Engineer: The target is a DUF3846 domain-containing protein from Streptomyces: MRIMTVTPTDVVYEVHSADATSLTTLQAECGGPVEAISLTADRVMWVHEDGKSLGQPFNRRATAALKAAGRAFPGDWIAGTAVITGRKGPETTSLTDEQLARTYQDLAIR

The starting binder is a nanobody, numbered sequentially along its chain: EVQLVESGGGLVQAGGSLRLSCVASGITLSSNANAWYRQPPGNERDWVATIFLSATVYADSVKGRFTVSRDNAKNTLYLQMNSLEPEDTATYYCWDFAADIWGQGTLVTVSS

Predicted structure:
């Protein structure tokens, strides 16, 4: 299983484990209870559900990915660490190589 | 010193083909996501294509006409451009995600 973590300090890394898509792993990576944001039909971004109210820092790469997916309203932004996973219907899935390539592109700051 | 050097640009007639190269030094391309971007005259820089491992993704405007590839032994990224259109006229840049650096670019001009 393979997911991607994006920190507000511009660190991007893959998490590889048998339980990478589990709620426990998502919460550990985001630092608490999480909420899901659909990026596309097959990719989801996970963030701390209270990140802004907890004062977590601006995540410029995660915000860029939100905007690249066309999911941002004006003034939307991402606080704290974000995790990106695959999705198939209601199921959270591992990222494929193609989904990773697209995700690296979405995270690129231009 | 980390460096990306693009080459292979030039003047080509519409419908023609061109192959761009990007040679990396100071970094290893095979462990990263690499991309091509282009900047048309007087416009913003646009994403063209990305390669990660064996997976490739393309902007809709170039899908089916352009192919990105990488030769890991030569530490070189390629862009094969076929069926070129005047709208493909731009300076083409190579990019490495991990180093977050750009080359100096190579100009492609497509005449009608």
């Amino acid at each position: 299983m393979r997911i991607m973590t994006v920190t507000p300090t511009d660190v991007v890394y893959e998490v590889h484990s048998a339980d990478a898509t589990s709620l426990t792993t998502l919460q550990a990576e985001c630092g608490g209870p999480v909420e899901a944001i659909s990026l596309t039909a097959d990719r989801v971004m996970w963030v701390h559900e209270d990140g802004k109210s907890l004062g977590q820092p601006f995540n410029r790469r995660a915000t860029a990915a939100l905007k690249a997916a066309g999911r941002a309203f004006p003034g939307d932004w991402i606080a704290g660490t974000a995790v990106i996973t695959g999705r198939k219907g209601p199921e959270t899935t591992s990222l494929t190589d193609e989904q990773l390539a697209r995700t690296y592109q979405d995270l690129a700051i231009r | 010193e980390v460096q990306l050097v693009e080459s292979g640009g030039g003047l080509v007639q519409a419908g023609g083909s061109l192959r761009l190269s990007c040679v990396a030094s100071g970094i290893t391309l095979s462990s990263n996501a690499n991309a091509w971007y282009r900047q048309p005259p007087g416009n913003e820089r646009d994403w063209v294509a990305t390669i990660f491992l064996s997976a490739t993704v393309y902007a809709d405007s170039v899908k089916g006409r352009f192919t990105v590839s990488r030769d890991n032994a030569k530490n070189t990224l390629y862009l094969q451009m076929n069926s070129l259109e005047p709208e493909d006229t731009a300076t083409y840049y190579c990019w490495d995600f991990a180093a977050d650096i750009w080359g100096q670019g190579t100009l492609v001009t497509v005449s009608s």

Where do they meet?

Analyst: Mainly along the target helix from Asp97 to Leu107 and the tail after it. The binder's CDR2 lies over the first half of that helix, while CDR1 and CDR3 meet target Tyr104. Binder Tyr37, Trp47 and Thr50 hydrogen-bond to target Gln105. All structures here, and every gain, loss or neutral effect, are computational estimates rather than measurements.

Engineer: With the starting binder as the parent sequence, what do Thr50 to Asn and Ala55 to Asp do to complex formation?

Analyst: It is predicted to be strongly disfavoured, with no reliable binding pose. In the parent, Thr50 hydrogen-bonds to target Gln105, and Ala55 rests against target Asp97 and Glu98. Asn changes the reach of the polar group, and Asp brings negative charge to an acidic patch. Either could be responsible.

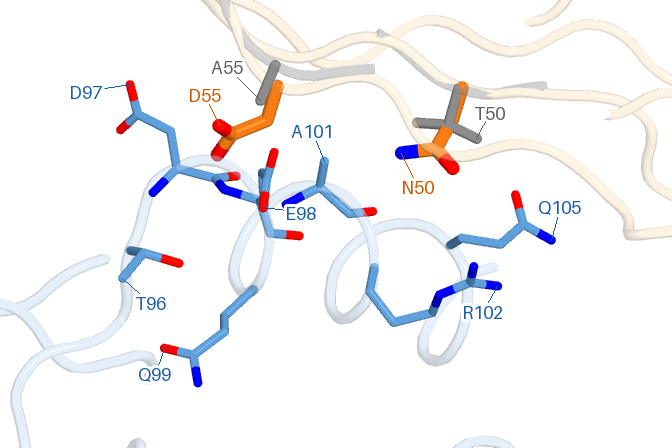
Thr50 to Asn and Ala55 to Asp overlaid on the parent's pose near target Asp97, Glu98 and Gln105, with old side chains gray, new ones orange and target residues blue. Each close-up shows one of several predicted models, with close polar atoms joined by dashes; some don't hold up in repeat predictions, and the text doesn't count them.

Engineer: Can I order Ala55 to His without worrying about losing binding?

Analyst: No, predicted binding drops sharply. Alanine sets just a methyl group against target Asp97 and Glu98, and the histidine variant finds no dependable pose. I infer that there is too little room for a ring.

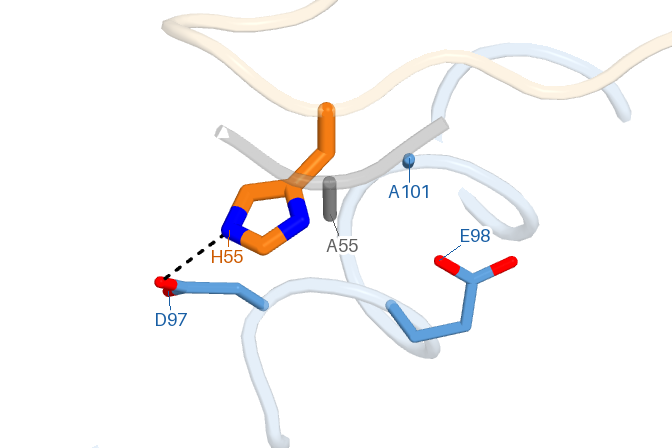
Ala55 to His beside target Asp97, Glu98 and Ala101.

Engineer: Could Thr50 to Ser with Phe97 to Met boost binding?

Analyst: No, they are expected to reduce it greatly. Ser keeps a hydroxyl for target Gln105 but loses a methyl. Binder Phe97, in CDR3, sits among target Val12, Tyr104 and Leu107, and flexible methionine may fill that hydrophobic patch less well. The two effects can't be separated.

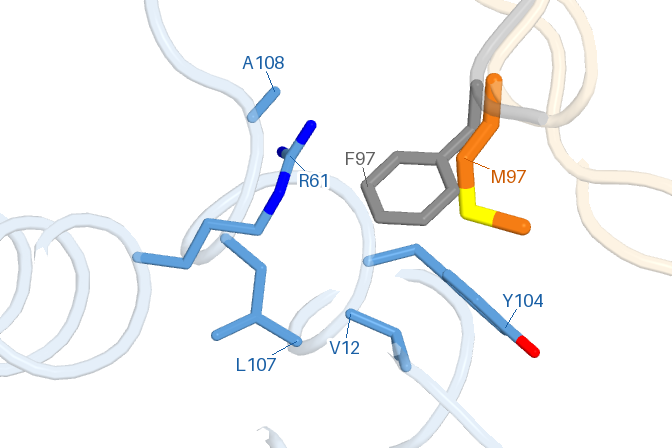
Phe97 to Met overlaid on the parent's pose, near target Val12, Tyr104 and Leu107.

Engineer: Do Leu53 to Thr and Phe97 to Tyr improve recognition of the target?

Analyst: No, predicted recognition is far worse. Leu53, in CDR2, leans on target Asp97, and Thr is shorter and branches next to the backbone. Tyr keeps the ring at binder position 97 but adds a hydroxyl, which could be costly to bury. No trustworthy pose emerges to show which matters.

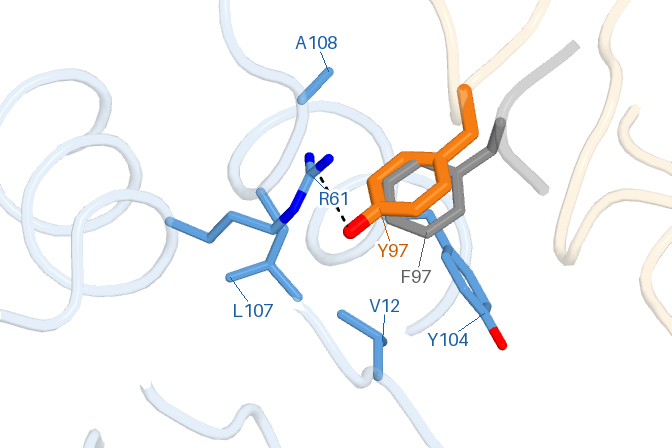
Phe97 to Tyr among target Val12, Tyr104, Leu107 and Ala108.

Engineer: Is the variant with Leu53 to Lys and Val57 to Ser a gain, a loss or neutral for binding?

Analyst: A large predicted loss. Lysine might seem suited to target Asp97, but the model cannot place this variant with confidence. Val57, also in CDR2, covers target Ala101 and Arg102, and small, polar serine would give up much of that cover, possibly outweighing any attraction.

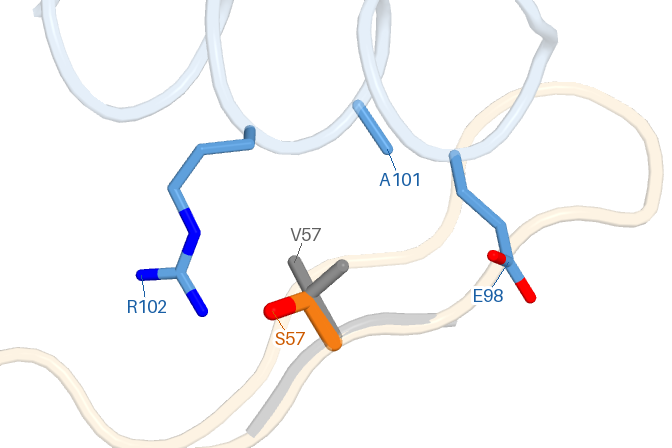
Val57 to Ser overlaid on the parent's pose, near target Glu98, Ala101 and Arg102.

Engineer: If we make Thr50 to Val and Val57 to Pro, do we lose affinity?

Analyst: Yes, predicted affinity falls steeply. Valine resembles threonine in shape but has no hydroxyl to offer target Gln105. Proline constrains the backbone where Val57 meets target Ala101 and Arg102. Both are plausible causes.

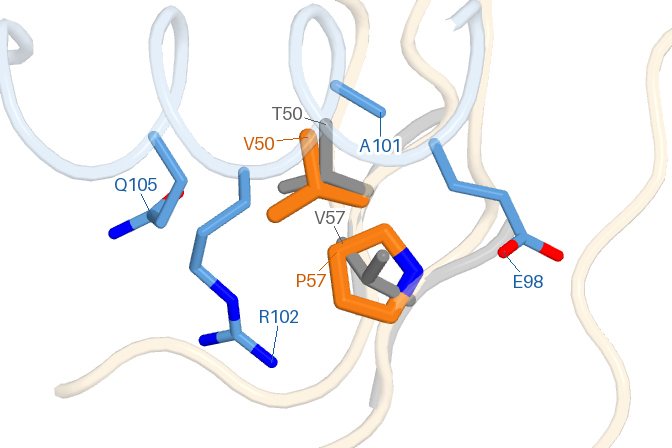
Thr50 to Val and Val57 to Pro overlaid on the parent's pose, near target Ala101, Arg102 and Gln105.

Engineer: What do you predict for complex formation with Ser54 to Asp and Asp100 to Glu?

Analyst: It is strongly disfavoured in the model. Ser54, in CDR2, only grazes target Asp97, and a carboxylate there could repel it. Binder Asp100, in CDR3, forms a salt bridge with target Arg61; Glu keeps the charge but lengthens its reach. Neither mutation is tested alone.

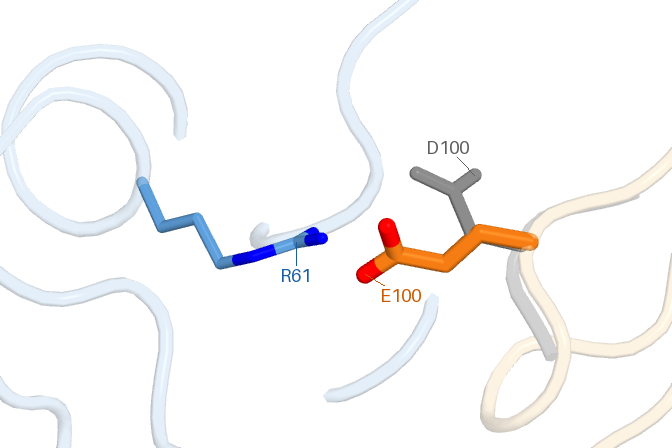
Asp100 to Glu overlaid on the parent's pose, beside target Arg61.

Engineer: Is Ala33 to Ser safe to order?

Analyst: No, binding is expected to drop heavily. Ala33, in CDR1, lies against target Tyr104. Adding just one oxygen leaves no credible pose, which suggests a snug, nonpolar contact with little tolerance for a hydroxyl.

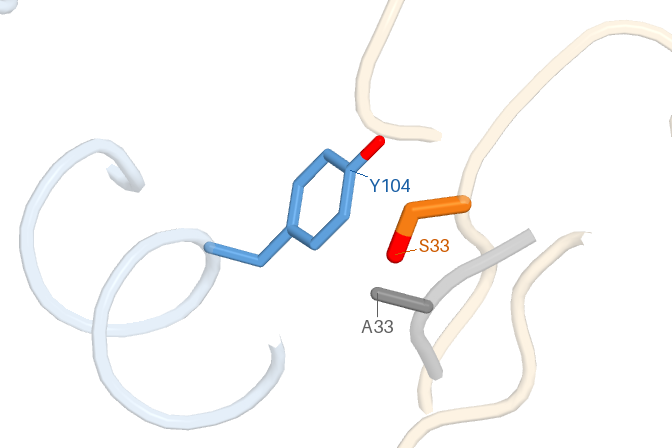
Ala33 to Ser beside target Tyr104.

Engineer: Could Phe97 to Gly strengthen binding?

Analyst: No, it is predicted to weaken it severely. Glycine removes the ring that contacts target Val12, Tyr104 and Leu107, and may loosen CDR3 too. As the only change, it shows that the modelled complex depends on this position.

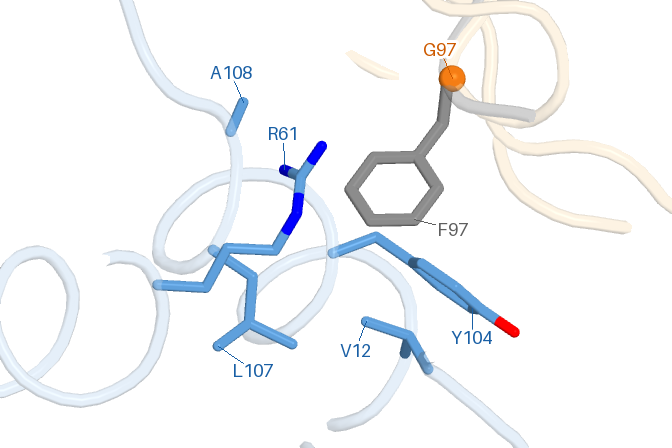
Phe97 to Gly overlaid on the parent's pose, near target Val12, Tyr104 and Leu107.

Engineer: Does Thr56 to Gly confer better recognition?

Analyst: Yes, predicted recognition improves. Neither residue at this CDR2 position makes lasting contact with the target. Elsewhere, though, binder Thr50 now presses against target Gln105 as well as hydrogen-bonding to it, and binder Phe97 reaches target Ala108. Glycine's backbone freedom may let the binder settle closer. This variant becomes the parent sequence.

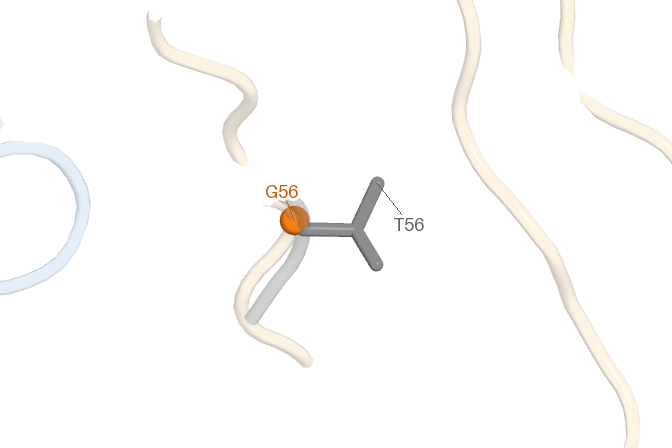
Thr56 to Gly, with no target residue close enough to draw.

Engineer: How would you label Ala55 to Ser with Tyr58 to Arg: gain, loss or neutral?

Analyst: Loss, and a large one by prediction. Ser adds a hydroxyl where Ala55 fits against target Asp97 and Glu98. Tyr58, in CDR2, only brushes target Arg102, and Arg would put like charges near each other. Crowding or repulsion could explain it.

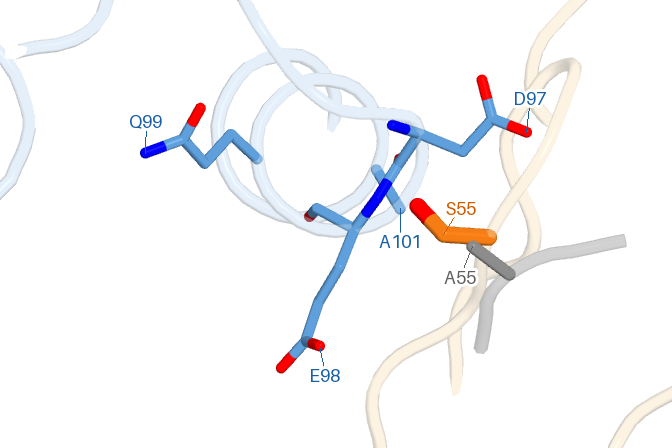
Ala55 to Ser overlaid on the parent's pose, near target Asp97, Glu98 and Ala101.

Engineer: If we make Leu53 to Arg, do we lose affinity?

Analyst: No, predicted affinity is about the same. Arginine keeps leucine's contact with target Asp97 and adds a salt bridge to it, and binder Phe52 now touches that aspartate too. But the new charge also sits close to target Arg2, so attraction and repulsion may cancel. The parent keeps Leu53.

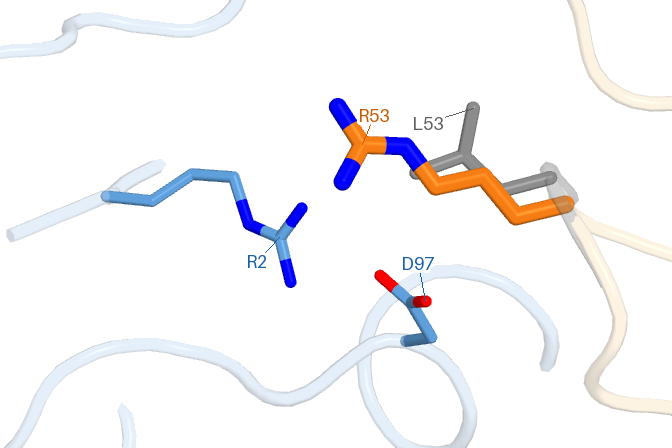
Leu53 to Arg with target Arg2 and Asp97.

Engineer: How do Phe52 to Ser and Phe97 to Leu affect complex formation?

Analyst: It is predicted to be heavily disfavoured. Phe52, in CDR2, spans target Glu14, Leu100, Ala101 and Tyr104, a surface serine cannot cover. Leucine stays hydrophobic but lacks the flat face of binder Phe97. Both rings that meet target Tyr104 go at once, so the blame can't be divided.

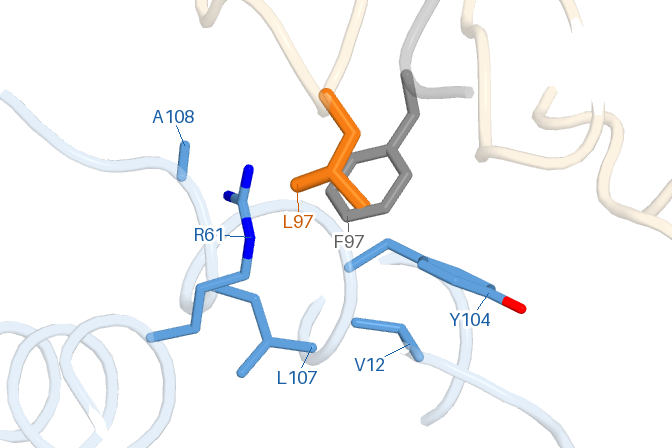
Phe97 to Leu among target Val12, Tyr104, Leu107 and Ala108.

Engineer: Can I order Leu53 to Ile and expect to keep binding?

Analyst: No, computed binding falls sharply, with no convincing pose. Leucine's contact with target Asp97 doesn't explain this, since the two side chains are isomers. Isoleucine branches next to the backbone, unlike leucine or the tolerated arginine, so it may strain the loop. That would also fit the earlier threonine variant.

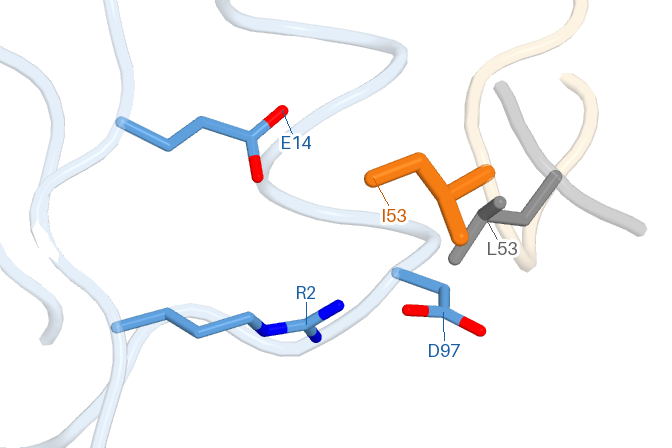
Leu53 to Ile overlaid on the parent's pose, near target Arg2, Glu14 and Asp97.

Engineer: Could Thr50 to Ala with Tyr58 to Trp boost binding?

Analyst: No, a large reduction is predicted. Alanine cannot reproduce Thr50's side-chain hydrogen bonding and has less surface to set against target Gln105. Tryptophan adds bulk where Tyr58 hardly reaches target Arg102. Every variant replacing Thr50 so far fares badly, though always alongside a second mutation.

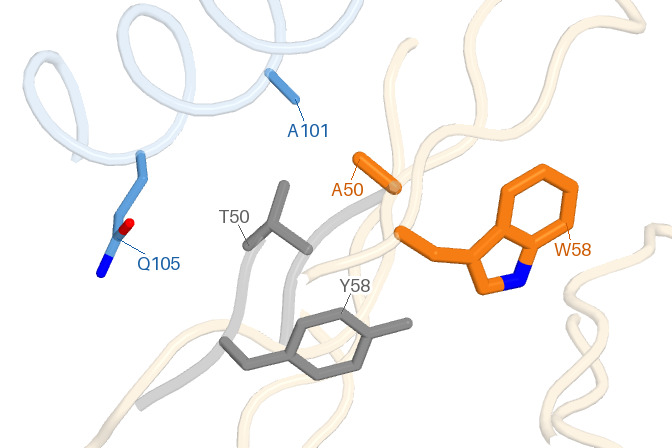
Thr50 to Ala and Tyr58 to Trp, with target Ala101 and Gln105.

Engineer: Is recognition improved by Phe52 to Asp and Leu53 to Tyr?

Analyst: No, it is far worse in the prediction. Asp replaces a ring with a charge, facing hydrophobic target Leu100 and Ala101 and acidic Glu14. Tyr puts a larger group by target Asp97. I suspect the loss of Phe52 most, but this pair cannot prove it.

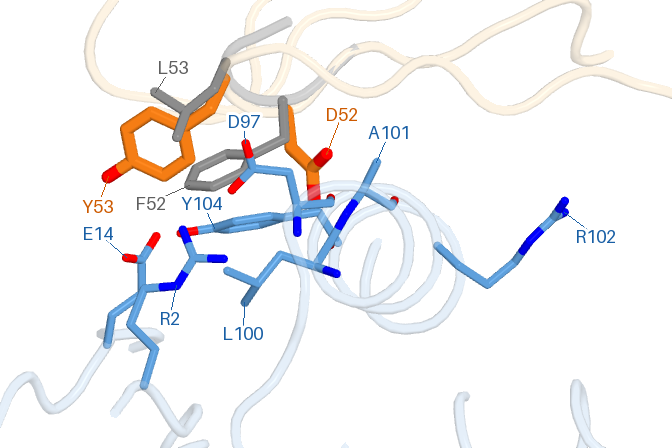
Phe52 to Asp and Leu53 to Tyr near target Glu14, Asp97, Leu100 and Tyr104.

Engineer: Gain, loss or neutral for Ser30 to Glu with Leu53 to Gly?

Analyst: A predicted gain. Position 30, in CDR1, has no stable target contact before or after. Gly53 only skims target Asp97, but binder Phe52 now lies against that residue, and binder Thr50 gains contact with target Ala101. A freer CDR2 may seat its neighbours better, although Glu30 could contribute. Both mutations join Gly56 in the parent sequence.

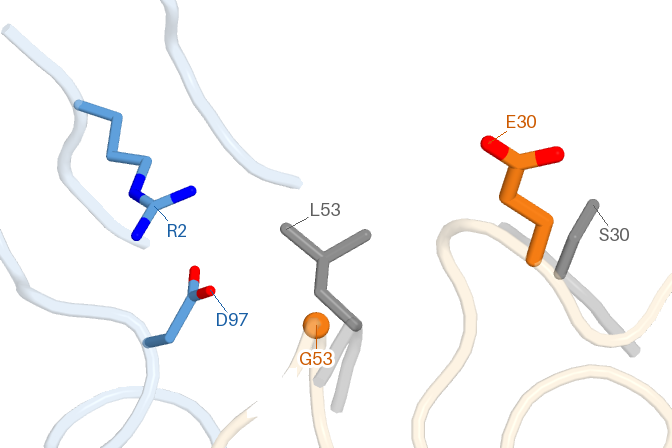
Ser30 to Glu and Leu53 to Gly, with target Arg2 and Asp97.

Engineer: If we make Asn32 to Arg and Asn34 to Ser, does affinity fall?

Analyst: No, we are predicted to gain affinity. Neither CDR1 position holds a contact with the target, before or after, so contacts don't explain it. They flank binder Ala33 and might adjust how it meets target Tyr104, but that is conjecture. Both mutations are carried forward.

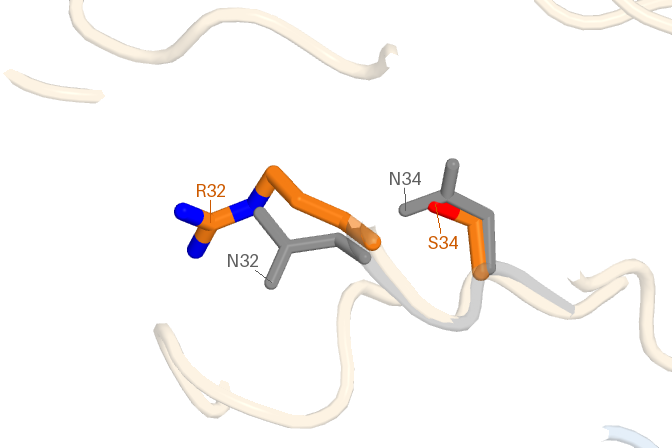
Asn32 to Arg and Asn34 to Ser, with no target residue close enough to draw.

Engineer: Which design comes out best overall?

Analyst: That last variant: EVQLVESGGGLVQAGGSLRLSCVASGITLESRASAWYRQPPGNERDWVATIFGSAGVYADSVKGRFTVSRDNAKNTLYLQMNSLEPEDTATYYCWDFAADIWGQGTLVTVSS

It carries Ser30 to Glu, Asn32 to Arg, Asn34 to Ser, Leu53 to Gly and Thr56 to Gly. It is predicted to bind far better than the start, with a confidently modelled interface. Binder Ser54 now makes a backbone hydrogen bond with target Asp97, while the salt bridge from binder Asp100 to target Arg61 no longer features.

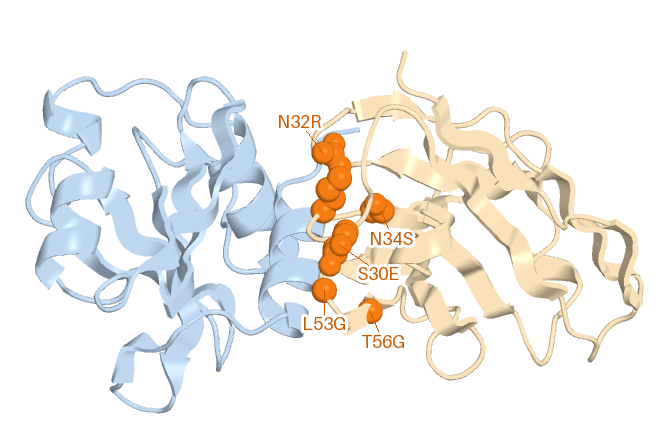
The final complex, with the target pale blue, the binder pale orange and side chains that differ from the start as orange spheres.

Engineer: So what does this target want from a binder?

Analyst: The predictions favour a close, largely nonpolar fit along its helix. Binder Phe52 and Phe97 supply aromatic rings around target Tyr104, and Val57 covers target Ala101 and Arg102. Ala33 and Ala55 appear to need small side chains. Binder Tyr37, Trp47 and Thr50 provide hydrogen bonds to target Gln105, while Tyr37 and Trp95 also rest on the target's tail. The evidence is firmest for binder positions 33, 55 and 97, each changed alone.

The predictions argue against a hydroxyl at binder position 33, bulk at 55, branching near the backbone at 53 and removing the ring at 97. Less certainly, they discourage negative charge near target Asp97 and Glu98. They favour keeping the main contact residues and varying their neighbours, with glycine at 56 and, as paired changes, Glu30 with Gly53 and Arg32 with Ser34.